A phenylalanine near the N-terminus stood out in this site, on a helical face shared with a leucine, an isoleucine and two tyrosines and edged by two arginines. The target was a BTB domain-containing protein from Triticinae, possibly just one domain of it, and the binder was a 72-residue helical minibinder. Nothing was tested at the bench: all structures and effects on binding were a model's predictions.

Target sequence: MQPAVFRALLHFIYTDSLPGGEDEDTEMAQLLLVAADRYAMERLKLVCQSILCKDLNVDTVATTLALADQHNCDELKDGCLEFIEISDTNAMDDVVATQGFKDLKVTCPSLIVDALEKRRKFRKA

Starting binder: SSSEREFFRKFLLMIEAFIDFAEDHSGNRELIIEAFEEMFDLVKRAMKEYGIRDGSLLEILYRTLVRVLSSN

Co-folded model of the target and the binder:
């Protein structure tokens, strides 16, 4: 884990809060989610999920979806799938262009299939 | 007591996270020592706030540092 992640983790253990509160950036929240799962820190895990869900966008959704699946964050996973399901064509083009989506194609292509099936059903309704 | 139990849970968790951090940065002695100093300061402050006066806890931290530096 990076030094900044370690410091934030110590702060949370001691104070039960994050140094920036709920204003932690997306990348830090993603790294803290991984640490929270590793150390069974349920409350930190929920705080990180809340931050990530609030900050979902075309640049972050694929990476966040992969993490949510890896770390059994069911509500966050559903939020990512819903974001993709309701995205218009331009937003979906931006999602597909991200490194997170390219990585997801290699690591868990079944998640992509799930998202595309939901999106197809939504667009036909 | 529940307060003392909470402190020890936090203490053990900080040590576990520090050991993992040291393994992730094996060979970077300066970074490992810097991380230790931050943990040590936090534990000292927590001991004061919880009213814990057990000096053996600080010795456990020091022995942890010596072990991780010799292993990484």
């Amino acid at each position: 884990m990076q030094p900044a992640v370690f410091r934030a983790l110590l702060h949370f253990i001691y104070t039960d809060s994050l140094p920036g509160g709920e204003d932690e950036d997306t990348e830090m929240a993603q790294l803290l989610l991984v640490a929270a799962d590793r150390y069974a820190m349920e409350r930190l895990k929920l705080v990180c999920q809340s931050i990530l869900c609030k900050d979902l966008n075309v640049d972050t959704v694929a990476t966040t979806l992969a993490l949510a699946d890896q770390h059994n964050c069911d509500e966050l996973k559903d939020g990512c799938l819903e974001f993709i399901e309701i995205s218009d064509t331009n937003a979906m083009d931006d999602v597909v262009a991200t490194q997170g989506f390219k990585d997801l194609k290699v690591t868990c292509p079944s998640l992509i299939v799930d998202a595309l099936e939901k999106r197809r059903k939504f667009r036909k309704a | 007591s529940s307060s003392e139990r909470e402190f020890f849970r936090k203490f053990l968790l900080m040590i576990e996270a520090f050991i993992d951090f040291a393994e992730d940065h094996s060979g970077n002695r300066e970074l490992i020592i810097e991380a230790f100093e931050e943990m040590f300061d936090l534990v000292k402050r927590a001991m004061k706030e919880y009213g814990i006066r057990d000096g053996s806890l600080l010795e456990i931290l020091y022995r942890t540092l010596v072990r991780v530096l010799s292993s990484n």

The binder's first helix laid Leu13, Met14, Phe18 and Phe21 along the site, while its Asp20 reached target Arg38 and Tyr39. The second helix ran alongside, from target Pro3 to Tyr14. Each mutant was made from the best design so far and compared with it. Residues below belong to the binder unless marked as the target's.

## Mutant 1

Lys10 to Met with Phe21 to Val scored far below the starting design. In the first helix, Lys10 had hydrogen-bonded to the backbone of target Ile13 and Tyr14, and Phe21 had covered target Met1, Pro3 and Phe6. The mutant could not be placed reliably, so any explanation is an inference: a methionine side chain cannot donate those bonds, and valine lacks the ring's reach.

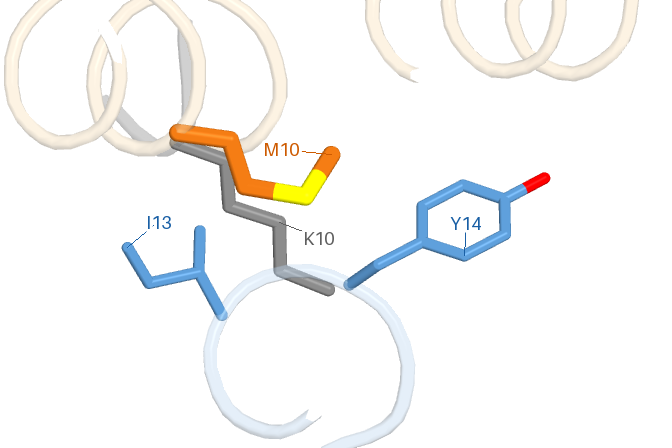
Lys10 to Met beside target Ile13 and Tyr14, with the old side chain gray, the new one orange and target residues blue. Here and below, any dashes link polar atoms that lie close in one sampled model; the text goes by what most predictions agree on, which may be fewer bonds.

## Mutant 2

The predicted effect of Leu13 to Ser with Glu16 to Trp was strongly negative. Leu13 had nestled among target Ile13, Tyr39 and Met41, whereas serine offered only a hydrogen bond to that tyrosine's backbone. Tryptophan lay against target Arg38 and Tyr39, and Asp20 lost its packing against the arginine. Lost hydrophobic burial, crowding or both may have been responsible.

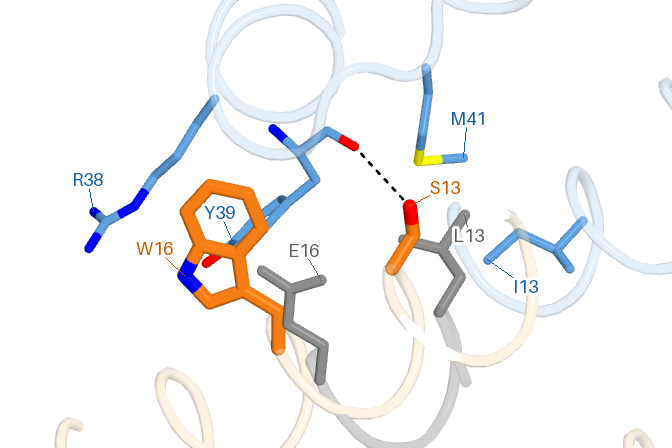
Leu13 to Ser and Glu16 to Trp with target Ile13, Arg38, Tyr39 and Met41.

## Mutant 3

Leu31 to Tyr and Glu38 to Ser, in the second helix, were computed to be unfavorable. Tyrosine kept leucine's contact with target Pro3. Glu38 had rested against target Arg7 and formed a salt bridge with it, but serine hardly reached it, perhaps leaving that edge underpacked.

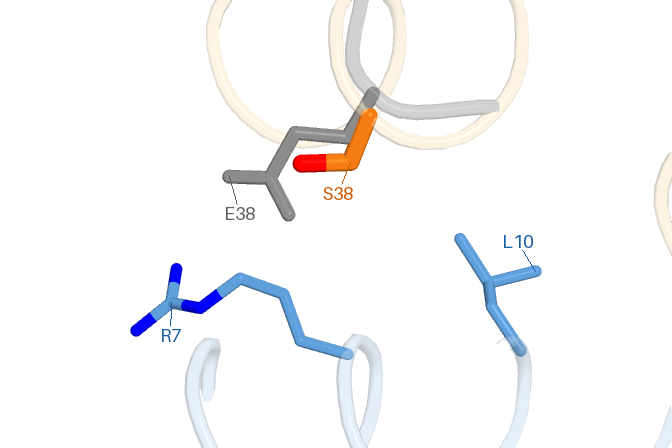
Glu38 to Ser near target Arg7 and Leu10.

## Mutant 4

Glu16 to Lys with Glu38 to Val was predicted to improve binding, and both were carried forward. Lysine still leaned on target Tyr39. Valine gave up the salt bridge but stayed against target Arg7, and Arg45 gained contact with target Tyr14. The bridge was apparently dispensable, although neither mutation could be credited alone.

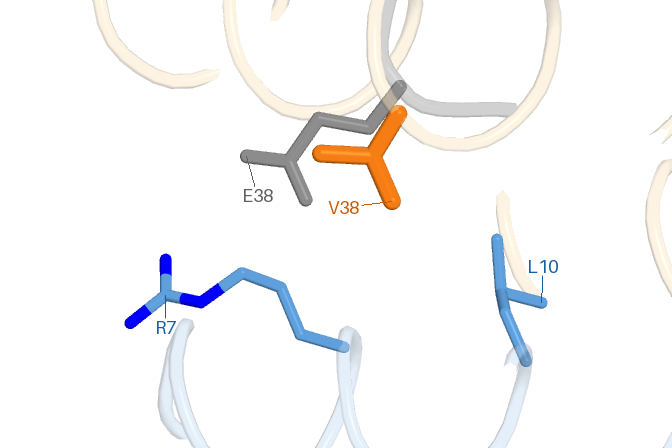
Glu38 to Val near target Arg7 and Leu10.

## Mutant 5

Asp20 to Glu with Phe21 to Met was strongly disfavored by the calculation. Glutamate preserved the salt bridge to target Arg38 and the hydrogen bond to target Tyr39. Methionine held target Phe6 but let go of target Met1 and Pro3, and Met39 came off target Leu10. With the polar links intact, the missing ring seemed the likelier cause.

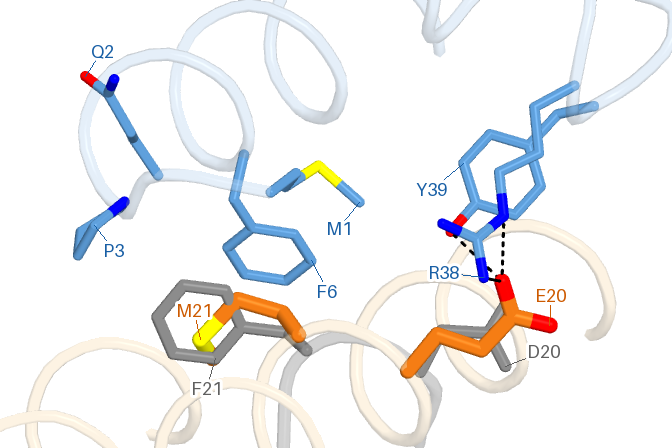
Asp20 to Glu and Phe21 to Met with target Met1, Pro3, Phe6, Arg38 and Tyr39.

## Mutant 6

Asp20 to Ala plus Leu31 to Glu scored below the best design so far. Alanine touched target Tyr39 but could neither hydrogen-bond to it nor pair with target Arg38. Glutamate, a poor partner for a nonpolar ring, only grazed target Pro3. Leu13 also lost target Tyr39, and Val38 lost target Arg7.

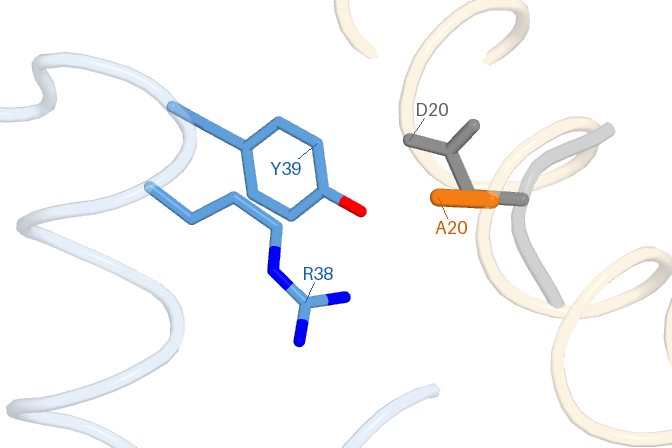
Asp20 to Ala beside target Arg38 and Tyr39.

## Mutant 7

Leu42 to Val with Glu49 to Val was computed to be neutral and was not kept. The shorter Val42 retained target Tyr14 but no longer reached target Leu10. Val49 traded a hydrogen bond to the same tyrosine for nonpolar contact, and Lys10 lost its bond to that residue's backbone. These losses were presumably cheap or offset by the new packing.

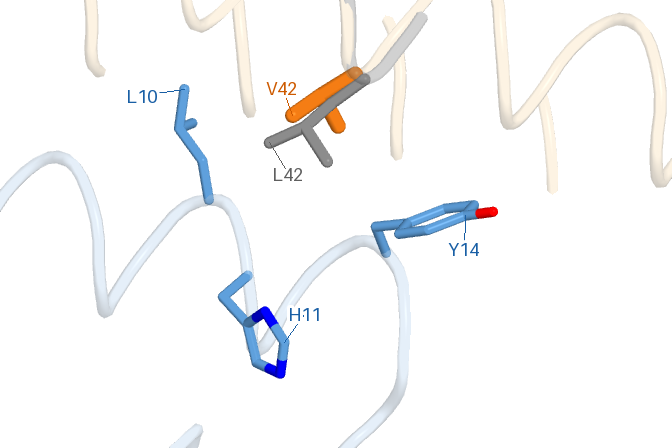
Leu42 to Val with target Leu10, His11 and Tyr14.

## Mutant 8

Lys10 to Glu with Leu42 to Met was predicted to impair binding severely, and no trustworthy complex emerged. Lys10 had been making a salt bridge with target Asp16 as well as its backbone hydrogen bonds, so glutamate plausibly brought repulsion. What methionine did in place of Leu42, against target Leu10 and Tyr14, remained unknown.

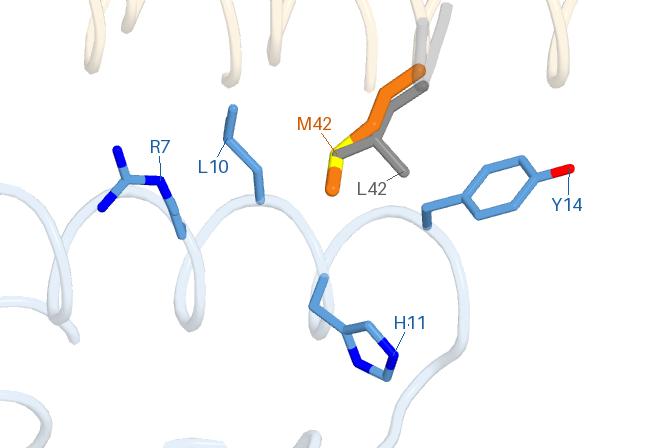
Leu42 to Met with target Arg7, Leu10, His11 and Tyr14.

## Mutant 9

Phe21 to Asn with Ala35 to Leu scored far below the best design so far. Both original residues had touched target Phe6, and the mutant had no dependable binding mode. A small amide would cover that hydrophobic patch poorly, while leucine may have overfilled the space alanine occupied.

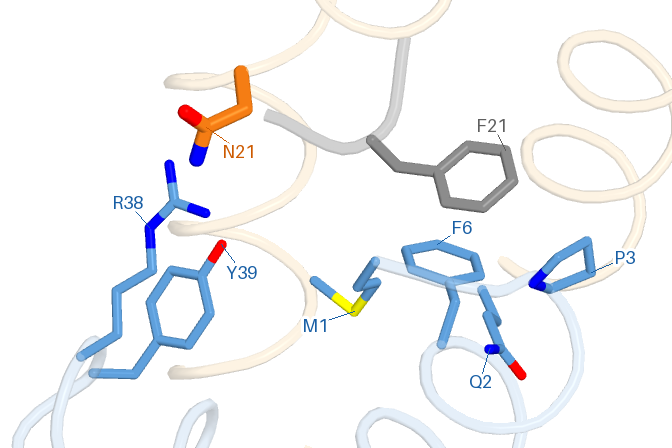
Phe21 to Asn, laid onto the earlier design's pose, with target Met1, Pro3, Phe6, Arg38 and Tyr39.

## Mutant 10

Ala17 to Val with Glu49 to Val was favored by the calculation and became the best design so far. Ala17, midway along the first helix, had only skimmed the surface beneath it. Valine settled against target Met1, Phe6, Leu10 and Tyr39, its two extra methyl groups apparently filling a hydrophobic hollow.

Val49 made no lasting target contact, the hydrogen bonds from positions 49 and 10 to target Tyr14 disappeared, and Val38 left target Arg7. That pointed to Val17 as the probable source of the gain, though it was not tried alone.

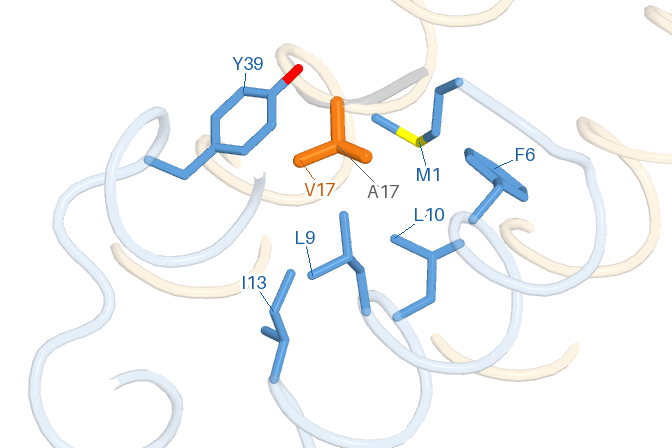
Ala17 to Val among target Met1, Phe6, Leu9, Leu10, Ile13 and Tyr39.

## Mutant 11

For Phe18 to His with Phe21 to Ile, the predicted effect was strongly negative. Both phenylalanines had pressed against target Phe6, and the mutant could not be docked with confidence. A more polar ring and a shorter, branched chain probably made a poor substitute for that aromatic cluster.

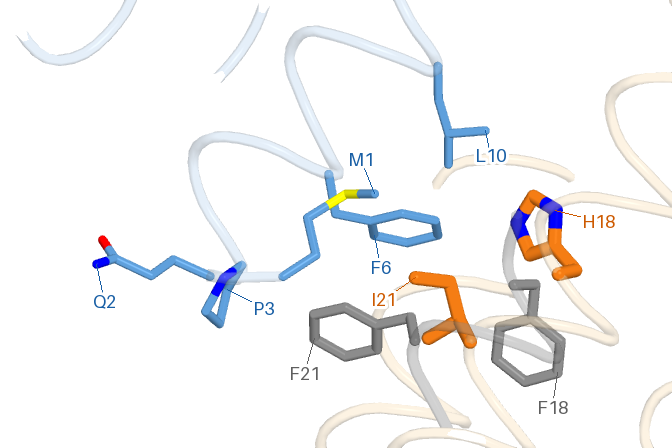
Phe18 to His and Phe21 to Ile with target Met1, Pro3, Phe6 and Leu10.

## Mutant 12

Phe11 to Tyr with Val43 to Ile scored about level with the best design so far and was dropped. Neither new residue engaged the target steadily. The backbone hydrogen bond from position 11 to target Tyr14 went, Lys10 regained its bond to that residue, and Glu6 approached the like-charged target Asp16, all with little net effect.

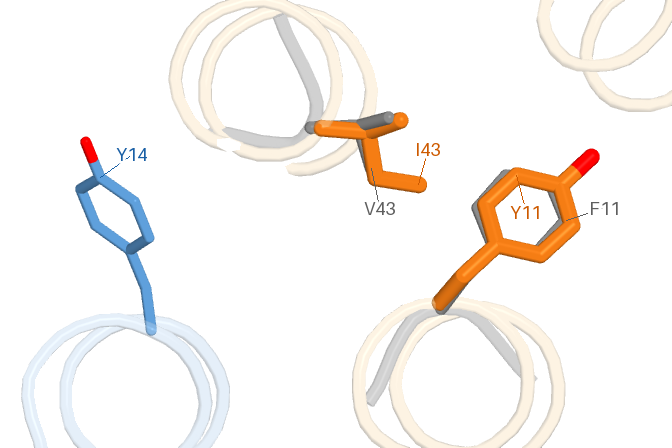
Phe11 to Tyr and Val43 to Ile with target Tyr14.

## Mutant 13

Lys10 to Tyr with Met14 to Ile was computed to be highly unfavorable. Tyrosine still lay on target Ile13 and Tyr14 but lost the hydrogen bond to the former's backbone. Isoleucine met target Leu10, Ile13 and Tyr14, just as methionine had. The contacts did not explain so large a drop; a poorer fit by stiffer side chains was one possibility.

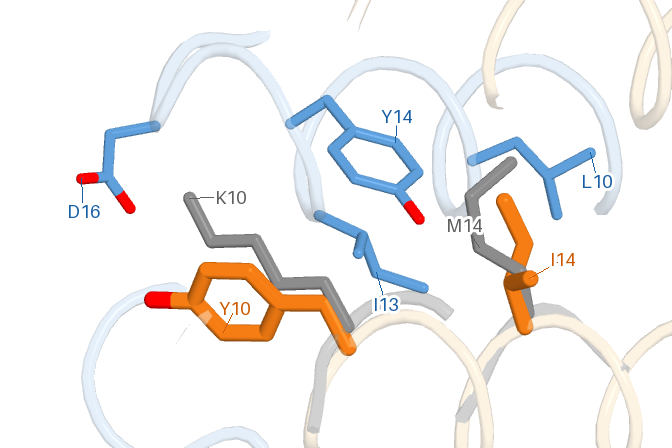
Lys10 to Tyr and Met14 to Ile with target Leu10, Ile13, Tyr14 and Asp16.

## Mutant 14

Glu6 to Arg with Lys10 to Ala left predicted binding essentially unchanged and was not adopted. Alanine lost the backbone hydrogen bond and merely brushed target Ile13, while arginine just reached target Asp16. Lys10 therefore looked replaceable, unless the new positive charge compensated. The earlier drops involving position 10 may have come from the particular replacements or their partner mutations.

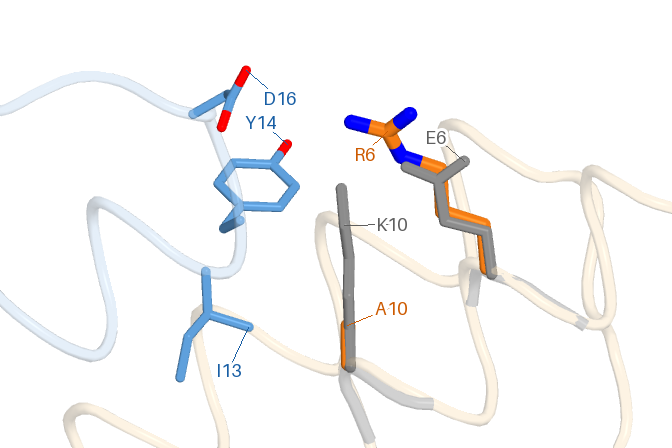
Glu6 to Arg and Lys10 to Ala with target Ile13, Tyr14 and Asp16.

## Mutant 15

Phe18 to Leu with Ala46 to Arg was disfavored by the calculation. Position 18 still touched target Phe6 and position 46 still touched target Tyr14, so the contacts gave no clear reason. Leucine may have matched the aromatic partner less well, or arginine may have been too bulky.

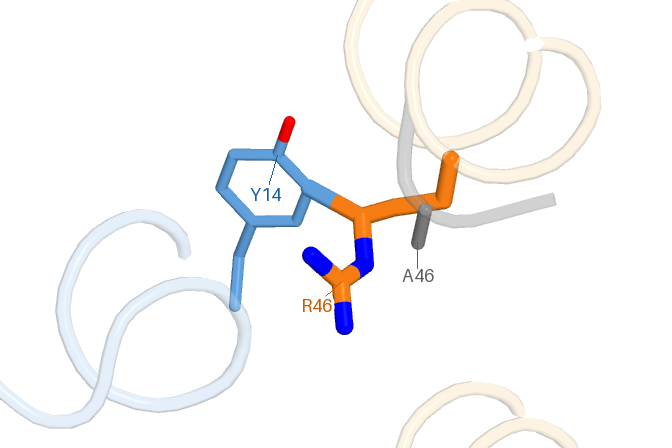
Ala46 to Arg beside target Tyr14.

## Mutant 16

Lys16 to Phe with Phe18 to Asn was predicted to impair binding. The positions kept their respective partners, target Tyr39 and Phe6, and Lys10 gained a salt bridge to target Asp16. However, Val17 lost target Met1 and Met39 lost target Leu10, suggesting a looser hydrophobic center around the polar asparagine.

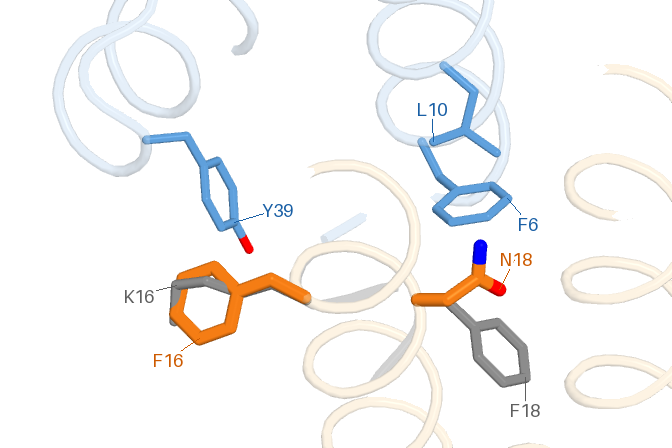
Lys16 to Phe and Phe18 to Asn with target Phe6, Leu10 and Tyr39.

## Mutant 17

Ala35 to Val with Leu42 to Gln had a negative predicted effect. Valine stayed on target Phe6, glutamine touched target Leu10 and Tyr14, and Glu34 paired with target Arg7, but Val17 lost target Leu10. Extra bulk at 35 or an amide against nonpolar surface could have outweighed the new salt bridge.

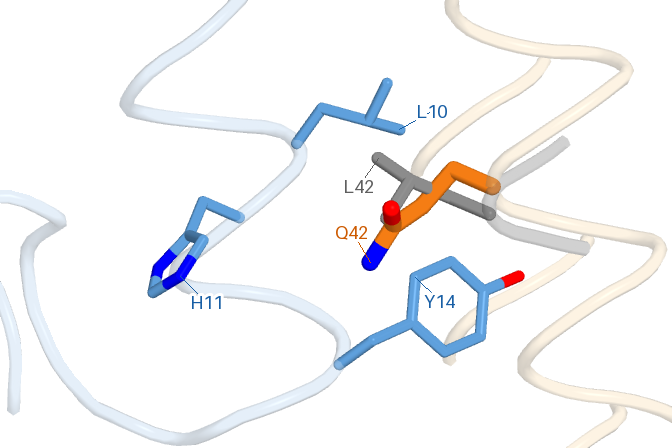
Leu42 to Gln with target Leu10, His11 and Tyr14.

## Mutant 18

Ala46 to Gly with Thr64 to Ile made no appreciable computed difference and was not kept. Removing the methyl group left only a glancing contact with target Tyr14, suggesting that it had contributed little. Position 64, in the third helix, had no steady target contact before or after.

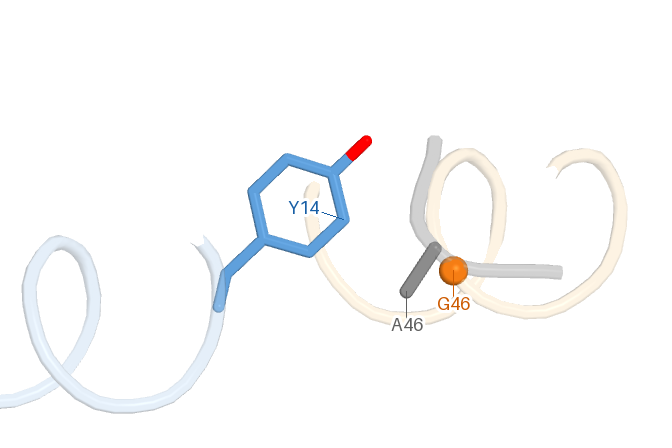
Ala46 to Gly beside target Tyr14.

## Mutant 19

Val17 to Ala with Met39 to Gln scored far below the best design so far. Alanine scarcely reached target Phe6, Leu9 and Tyr39, glutamine gave up most of methionine's contact with target Leu10, and Phe21 lost target Met1. This fitted the idea that the center needed nonpolar filling, although the two mutations could not be separated.

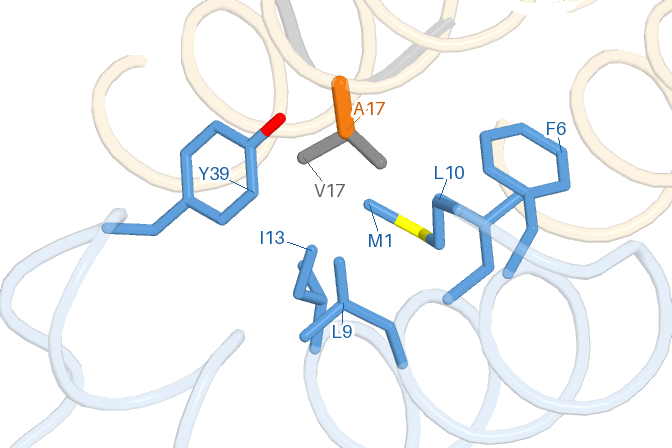
Val17 to Ala among target Met1, Phe6, Leu9, Leu10, Ile13 and Tyr39.

## The final design

Mutant 10 was the overall best, carrying Glu16 to Lys, Ala17 to Val, Glu38 to Val and Glu49 to Val. It scored far above the start, and its interface was predicted with confidence.

Final sequence: SSSEREFFRKFLLMIKVFIDFAEDHSGNRELIIEAFEVMFDLVKRAMKVYGIRDGSLLEILYRTLVRVLSSN

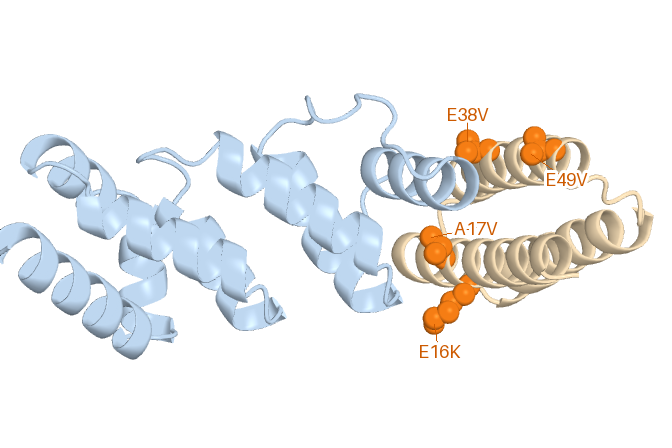
The final complex, with the target pale blue, the binder pale orange and side chains that differ from the start as orange spheres.

The predictions favored a continuous hydrophobic strip on the binder's first helix: Leu13 and Met14 around target Ile13, Val17 in the hollow between target Phe6, Leu10 and Tyr39, and Phe18 and Phe21 around target Phe6. Every mutant that replaced Phe21 scored far lower, though each carried a second mutation. Beside the strip, the calculation preferred Asp20 for target Arg38 and Tyr39, with nonpolar support from Leu31, a small Ala35, Met39 and Leu42 on the second helix.

The rim looked more forgiving, since the polar contacts of Lys10, Glu38 and Glu49 could each be lost in some combination without predicted cost. The predictions argued against an acid at position 10 near target Asp16, against giving up the rings at 18 and 21, and against polar replacements in the hydrophobic center.